The target was putative minor capsid protein 1 from Gutmannvirinae, or possibly one domain of it. Its site combined an N-terminal loop and short helix with neighboring strands and a second loop.

Target sequence: MMKPIPKHLLIHTVQYAEYTGTSGGWGGTGGSYKPAVAYKQVRMEPSTKLLTDSTGNSVSAKAVLFIDMVNSDYNNNIPKEKSKITFEGITFIVGQVDYLYARTLHHLEVYLV

Starting design, an 86-residue minibinder: SRFRRMVEELEKRVKSDDPEDAFWKAIFAARRYGSSYKEVLENPEGFRKGMKKKHKELFPDDDPSDEEVDEMVKLLVKVIKKYLSQ

This is the structural model for those sequences.
């Protein structure tokens, strides 16, 4: 049995702006985003994980964001790829969202580029 | 050094009576270097070989010794094994 990530380790707040690009905006210079909302009680860590896109090209993550399904405040809004995460004035793009299960979904590991 | 401080923090957490804290600190450390806790347990030598280079990529002005890297890996394995055996 895996308990939630302890609250005292979920010490960060980030701003999440969901990507809403539509068929009309695909491949254009300006993706559309919803207004930013806070994810609270999350954890940012640096990361060196290598991410691979669908064409086999590699990009190194710069950070990983932990969102605990019980102890984090994520507005019931799971982050989507291509969305923006802003932390301490630095903006990242969501490159990969890993779902980590125990019996049920336990937490997310969101890799940022 | 930054790496030395990371080792010292993990040692402190290992000695505390809060195994959940120590375990999650170990998970965060593993993810920092691009690995899962399972990969650390199953191939600690492979994890060790990559850690010095990856630490330099994250923190270019901090160059841990091979002995400091070994110490961190041993601590991570110890913490993870202890928690999983409960």
């Amino acid at each position: 049995m895996m308990k939630p990530i302890p609250k005292h380790l979920l010490i960060h707040t980030v701003q999440y702006a969901e990507y809403t690009g539509t068929s009309g905006g695909w491949g254009g210079t300006g993706g559309s985003y919803k207004p930013a909302v806070a994810y609270k009680q999350v954890r940012m860590e640096p990361s060196t994980k290598l991410l691979t896109d669908s064409t086999g090209n590699s990009v190194s993550a710069k950070a990983v964001l932990f969102i605990d399904m019980v102890n984090s405040d994520y507005n019931n809004n799971i982050p989507k790829e291509k969305s923006k995460i802003t932390f301490e004035g630095i903006t990242f793009i969501v490159g990969q969202v890993d779902y980590l299960y125990a019996r049920t979904l336990h937490h997310l590991e969101v890799y940022l580029v | 050094s930054r790496f030395r401080r990371m080792v010292e923090e993990l040692e402190k957490r290992v000695k505390s009576d809060d195994p959940e804290d120590a375990f999650w600190k170990a998970i965060f450390a593993a993810r920092r270097y691009g690995s899962s806790y399972k990969e650390v347990l199953e191939n600690p030598e492979g994890f060790r070989k990559g850690m010095k280079k990856k630490h330099k990529e994250l923190f270019p002005d901090d160059d841990p010794s091979d002995e400091e890297v070994d110490e961190m890996v041993k601590l991570l394995v110890k913490v993870i094994k202890k928690y999983l055996s409960q």

Every structure here was predicted and every outcome inferred from those predictions, with nothing measured.

The binder's helix 2 supplied most of the interface, running from the target's Met2 and Lys3 across Leu9 and Phe66 to Ser47 and Thr48. Helix 4 met the target at Pro46 and Thr48. Each variant was built from and compared with the best design so far, called the parent.

The first variant, Asp21Ser+Tyr33Ser, altered helix 2, where Asp21 hydrogen-bonded to the target's His8 and Tyr33 grazed its Thr48. It scored far below the parent. No reliable binding arrangement emerged. Serine may have been too short to keep these contacts, but neither replacement could be blamed separately.

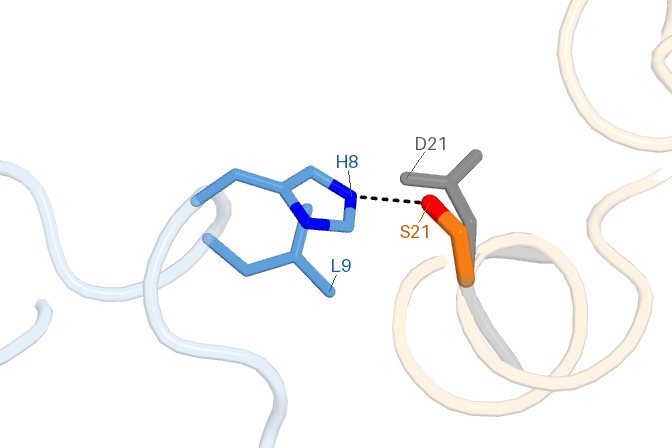
Asp21Ser is shown near His8 and Leu9, with the old side chain gray, the new one orange and target residues blue. In every panel, a dashed line is a polar contact in that particular model; the text goes by what most predictions agree on, which may be fewer bonds.

Phe28Glu+Leu58Ile involved both contacting helices. Phe28 lay against the target's Leu9, Arg43, Glu45 and Phe66, and Leu58 against its Pro46 and Thr48. The variant was predicted to bind much more weakly, and its placement was uncertain. Exchanging an aromatic ring for a carboxylate probably suited this partly nonpolar patch poorly, though isoleucine's different branching may also have mattered.

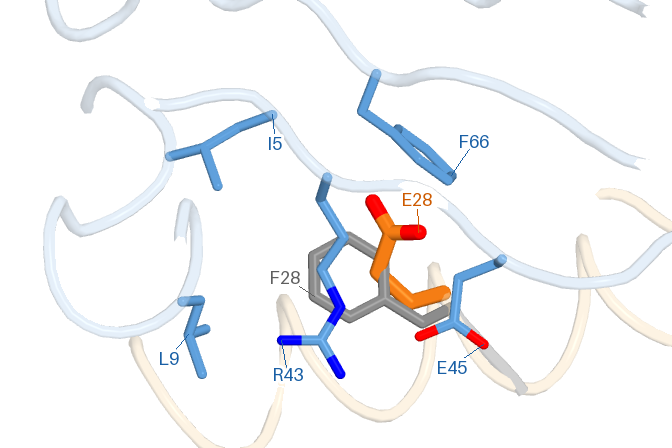
Phe28Glu is overlaid on the parent's pose amid target Leu9, Arg43, Glu45 and Phe66.

Glu57His+Leu58Gln changed neighbors in helix 4: Glu57 brushed the target's Thr48, while Leu58 covered its Pro46 and Thr48. The pair underperformed badly in silico, leaving no dependable contacts to inspect. A polar amide was plausibly a poor substitute for leucine against the proline ring, although the histidine could have contributed.

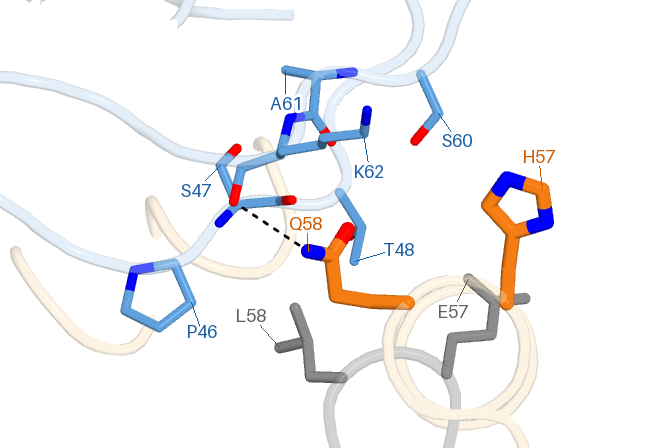
Glu57His+Leu58Gln appears with target residues including Pro46, Ser47 and Thr48.

Phe28Met changed only the ring that rested between the target's Leu9 and Phe66. This replacement was expected to reduce affinity greatly, and the binder could not be placed with confidence. Since methionine is also nonpolar, the patch seemed to need a flat, rigid shape as well as hydrophobicity.

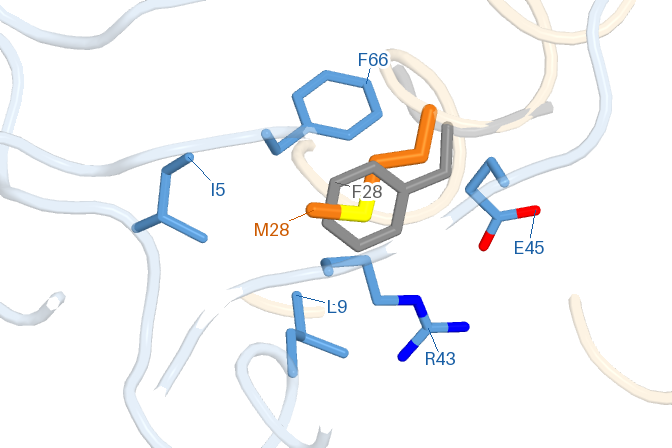
Phe28Met is drawn among target Ile5, Leu9, Arg43, Glu45 and Phe66.

Glu20Asp+Lys54Asp shortened a helix 2 acid that formed a salt bridge with the target's Lys3, and reversed the charge of a helix 4 residue leaning on its Thr48. The variant scored above the parent and took its place. Asp20 kept the salt bridge without the accompanying packing, while Asp54 stayed against Thr48 and gained a hydrogen bond to it. A carboxylate is a good partner for threonine, so that bond may explain the gain, but neither replacement was tried alone.

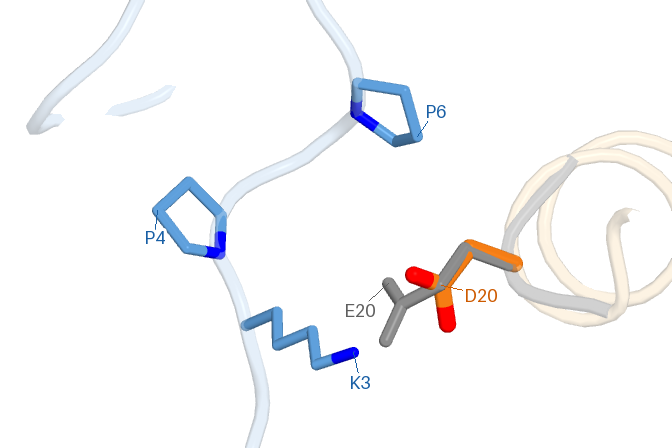
Glu20Asp is shown beside target Lys3, Pro4 and Pro6.

Asp21Ala+Lys25Leu removed two charges from helix 2. Asp21 bonded to the target's His8, and Lys25 sat near its similarly charged Arg43. Predicted binding was far weaker, with no trustworthy complex. Any relief of repulsion was apparently outweighed, perhaps by the lost hydrogen bond or a poor fit of leucine.

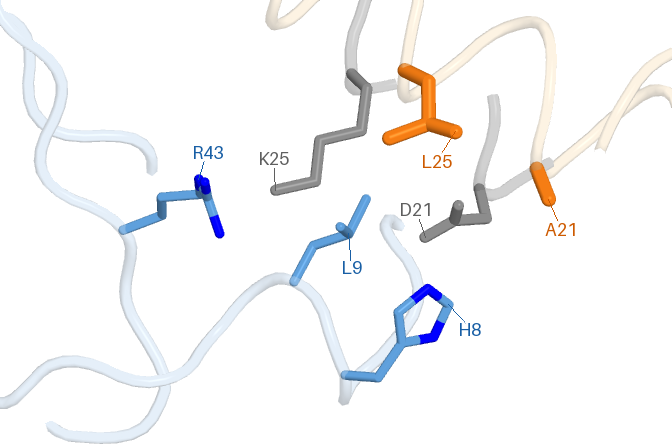
Asp21Ala+Lys25Leu appears with target His8, Leu9 and Arg43.

Tyr33Phe+Phe59Ile altered the rim, where Tyr33 skimmed the target's Thr48 and the binder's loop residue Phe59 just reached its Pro46. This variant scored well below the parent and had no clear placement. Such light contacts did not explain so large a loss.

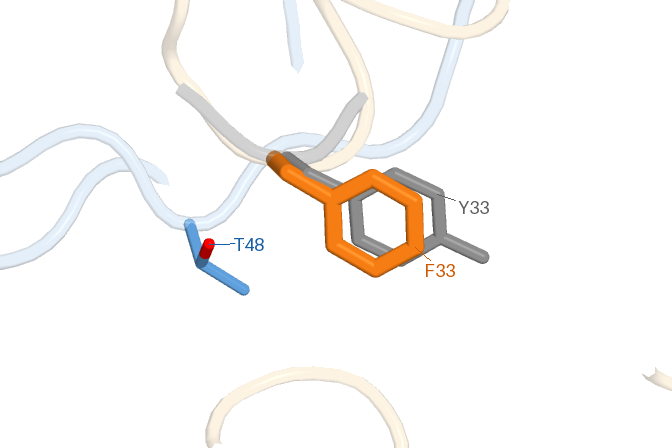
Tyr33Phe is shown next to target Thr48.

In Asp20Glu+Asp21Phe, the replaced acids were the partners of the target's Lys3 and His8, respectively. A large reduction in affinity was expected, and the docking was unreliable. Glutamate at position 20 had been compatible with the starting complex, so suspicion fell mainly on the bulky Phe21, whose side chain could not supply aspartate's hydrogen bond.

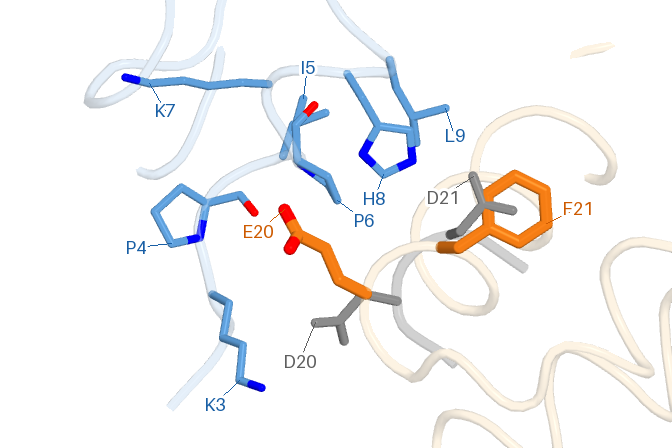
Asp20Glu+Asp21Phe is overlaid on the parent's pose along target Lys3 through Leu9.

Phe28Met was then tried in the parent carrying Asp20 and Asp54, where the ring still met the target's Leu9, Arg43, Glu45 and Phe66. It again underperformed by a wide margin in silico. This time the contacts could be read: methionine lost Glu45 but kept the others. A flexible chain probably covered this surface less completely than the ring.

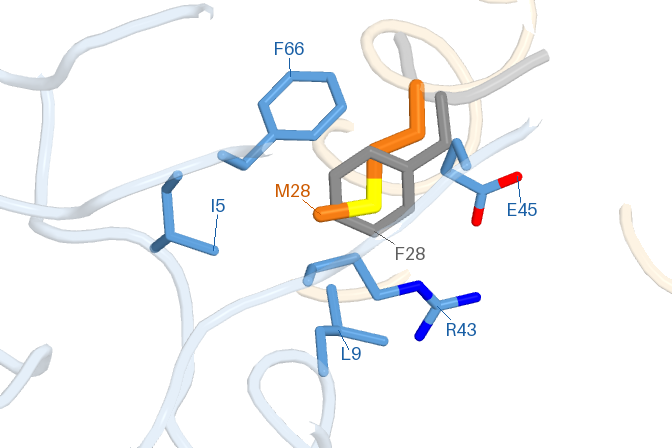
Phe28Met is shown against target Ile5, Leu9, Arg43, Glu45 and Phe66.

Arg32Leu+Gly34Asp changed the end of helix 2 and the following loop. Arg32 formed a salt bridge with the target's Glu45, rested on Pro46 and made backbone hydrogen bonds with Thr48, while Gly34 lightly met the target's Thr48 and Lys49. The variant was predicted to bind far more weakly and lacked a convincing pose. Leucine could not keep the salt bridge, and losing glycine may also have strained the loop.

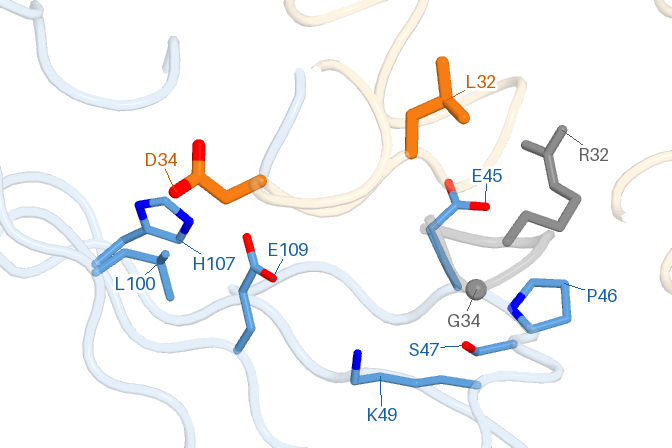
Arg32Leu+Gly34Asp is overlaid on the parent's pose near target Glu45, Pro46, Ser47 and Lys49.

Tyr37Lys+Phe59Tyr paired a helix 3 position that had no lasting target contact with the loop position bordering the target's Pro46. It outperformed the parent in silico, and both replacements were carried forward. Lys37 made no steady contact either, and Tyr59 still only grazed Pro46. The contacts did not account for the gain, which may have arisen within the binder.

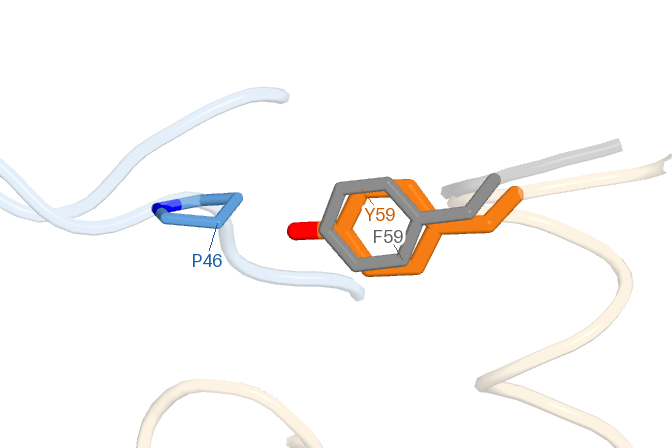
Phe59Tyr is drawn beside target Pro46.

Phe28Glu+Arg31Ile replaced the central ring together with an arginine that shared the target's Phe66 with it. Arg31 also formed a salt bridge with the target's Glu109 and a backbone hydrogen bond with Ser47. The variant scored far below the parent, with no reliable placement. Removing aromatic packing and a charge pair together probably left the middle of the interface unsupported.

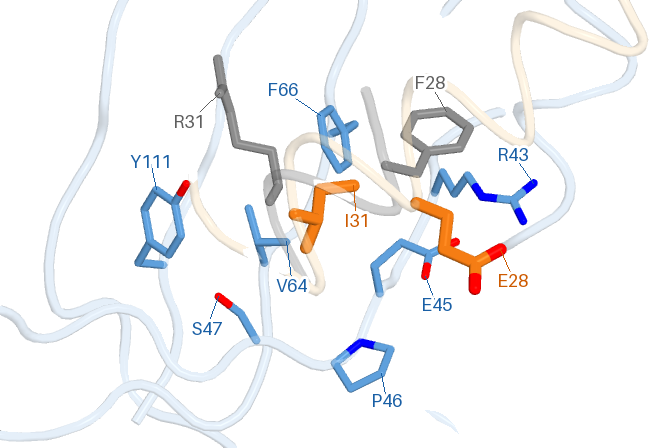
Phe28Glu+Arg31Ile is overlaid on the parent's pose near target Arg43, Glu45, Ser47 and Phe66.

Phe28Val+Arg32Met changed the ring over the target's Leu9 and Phe66 and the arginine paired with its Glu45. The pair was expected to reduce affinity sharply. The binder adopted a different pose, with Val28 against the target's Pro46 and Met32 lacking a steady partner. A smaller side chain and an uncharged one seemingly could not hold the original alignment.

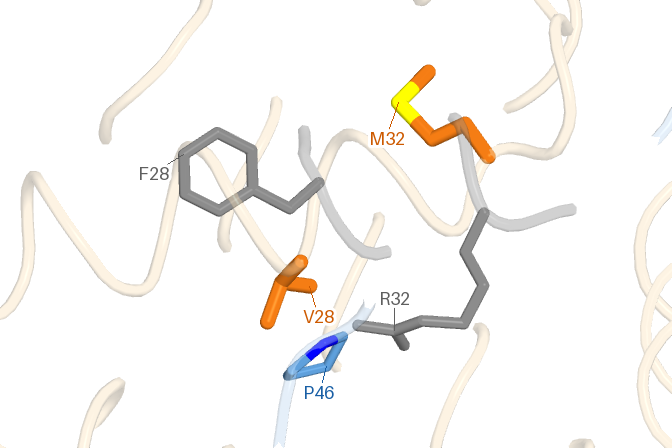
Phe28Val+Arg32Met is shown near target Pro46, with the parent superposed on the new pose.

Asp21Leu+Arg31Lys replaced the binder's partners for the target's His8 and Glu109. It underperformed greatly in silico. In a shifted pose, Leu21 had no persistent contact, while Lys31 formed a salt bridge with the target's Glu88 and a backbone hydrogen bond with His12. Keeping the positive charge was thus insufficient in this pair, perhaps because lysine lacks arginine's broad, flat end, or because Asp21 was gone.

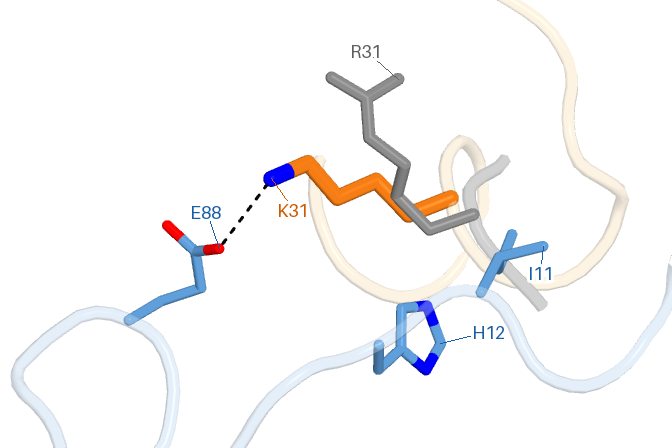
Arg31Lys appears with target Ile11, His12 and Glu88, with the parent superposed on the new pose.

Asp18Glu+Arg32Tyr lengthened a loop residue at the fringe of the target's His8 and replaced the arginine bridging to its Glu45. Binding was predicted to be much weaker, and no arrangement was dependable. Tyrosine's inability to supply a positive charge seemed the likelier cause, though it was not isolated.

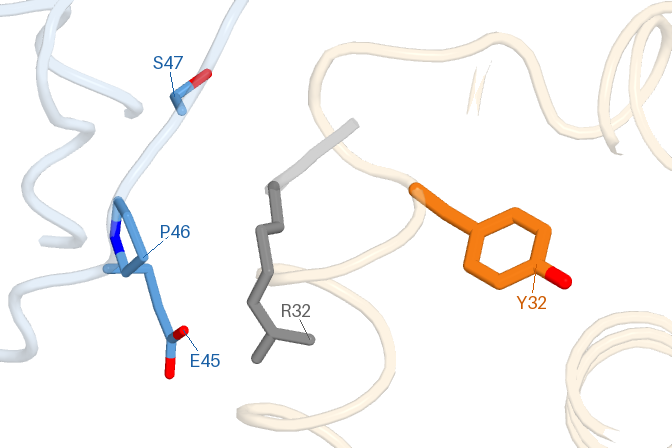
Arg32Tyr is overlaid on the parent's pose beside target Glu45, Pro46 and Ser47.

Asp21Ala+Arg32Gln neutralized the residues that engaged the target's His8 and Glu45. The result scored far below the parent and could not be docked confidently. Glutamine can hydrogen-bond but cannot form a salt bridge, and alanine's side chain does neither, so polar anchoring probably suffered at both ends of helix 2.

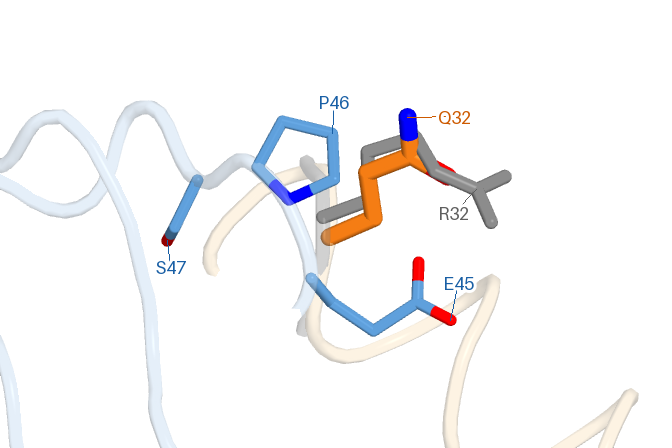
Arg32Gln is overlaid on the parent's pose with target Glu45, Pro46 and Ser47.

Glu42Lys reversed a charge in helix 3, at a position without regular target contact. It was expected to reduce affinity substantially. Lys42 likewise found no partner on the target, but elsewhere the binder's Asp21 lost its packing against the target's His8. An indirect effect through the binder's fold or charge balance was possible, although the contacts left the size of the loss unexplained.

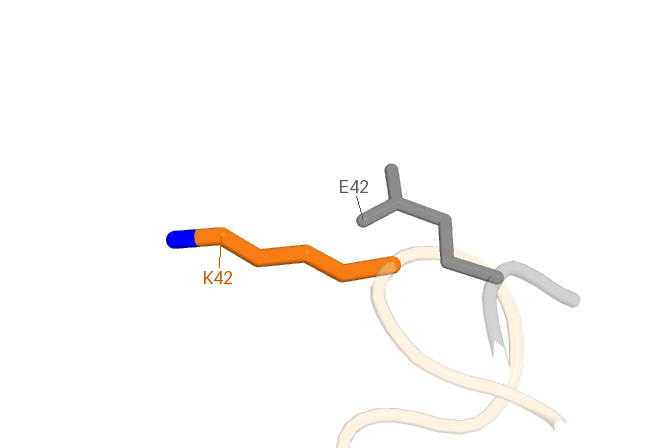
Glu42Lys is shown with no target residue near enough to draw.

Pro19Leu changed a residue near the start of helix 2 that had no sustained contact with the target. The variant was predicted to bind more tightly and became the parent. Leu19 made no steady contact itself, but the binder's Lys25 no longer sat close to the target's Arg43. Removing proline's backbone constraint may have let the helix adjust and ease that repulsion.

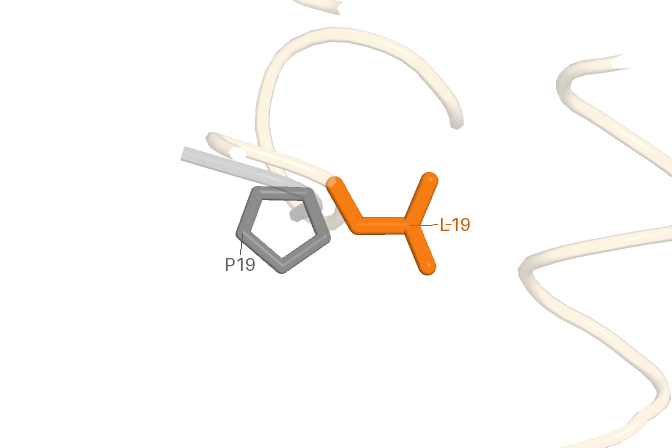
Pro19Leu appears with no target residue within drawing distance.

Asp21Lys+Tyr33Asn altered residues that, in this parent, only brushed the target: Asp21 at His8 and Leu9, and Tyr33 at Thr48. It underperformed severely in silico. The binder moved, placing Lys21 against the target's Ile90 and hydrogen-bonding Asn33 to its Arg43. The faint original contacts offered little explanation, though reversing a charge near the target's basic N-terminal segment may have contributed.

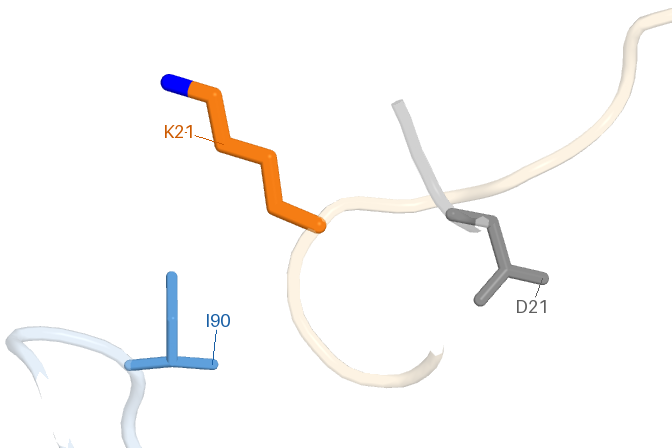
Asp21Lys is shown by target Ile90, with the parent superposed on the new pose.

The best design overall carried Pro19Leu+Glu20Asp+Tyr37Lys+Lys54Asp+Phe59Tyr. It scored far above the starting design, and its interface was predicted with confidence.

Final sequence: SRFRRMVEELEKRVKSDDLDDAFWKAIFAARRYGSSKKEVLENPEGFRKGMKKDHKELYPDDDPSDEEVDEMVKLLVKVIKKYLSQ

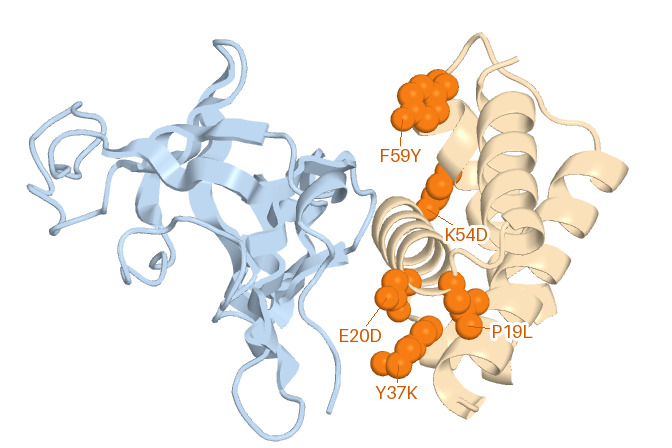
The final complex is shown with the target pale blue, the binder pale orange and side chains that differ from the start as orange spheres.

For this target, the predictions favored a helix with an aromatic center and complementary charges on either side. The clearest evidence concerned the binder's Phe28, lying on the target's Leu9, Arg43, Glu45 and Phe66, where even methionine alone was strongly disfavored. The binder's Phe23 covered the target's Met2, and Trp24 met its Met2, Ile5, Pro6, His106 and His107. Neither was varied, so their importance rested on the modelled contacts alone.

Around that center, the favored design paired binder Asp20 with target Lys3, binder Arg31 with target Glu109, and binder Arg32 with target Glu45. Helix 4 offered the target's Thr48 a hydrogen-bonding Asp54 and a nonpolar Leu58. Away from the main contacts, the predictions preferred Leu19, the combination of Lys37 and Tyr59, and glutamate over lysine at position 42.

The changes to avoid were removing the ring at position 28 and, less certainly, replacing the binder's Asp21, Arg31, Arg32, Tyr33 or Leu58. Those residues were changed only in pairs of replacements, so their separate contributions remained unknown, but every variant that altered one was predicted to bind far more weakly.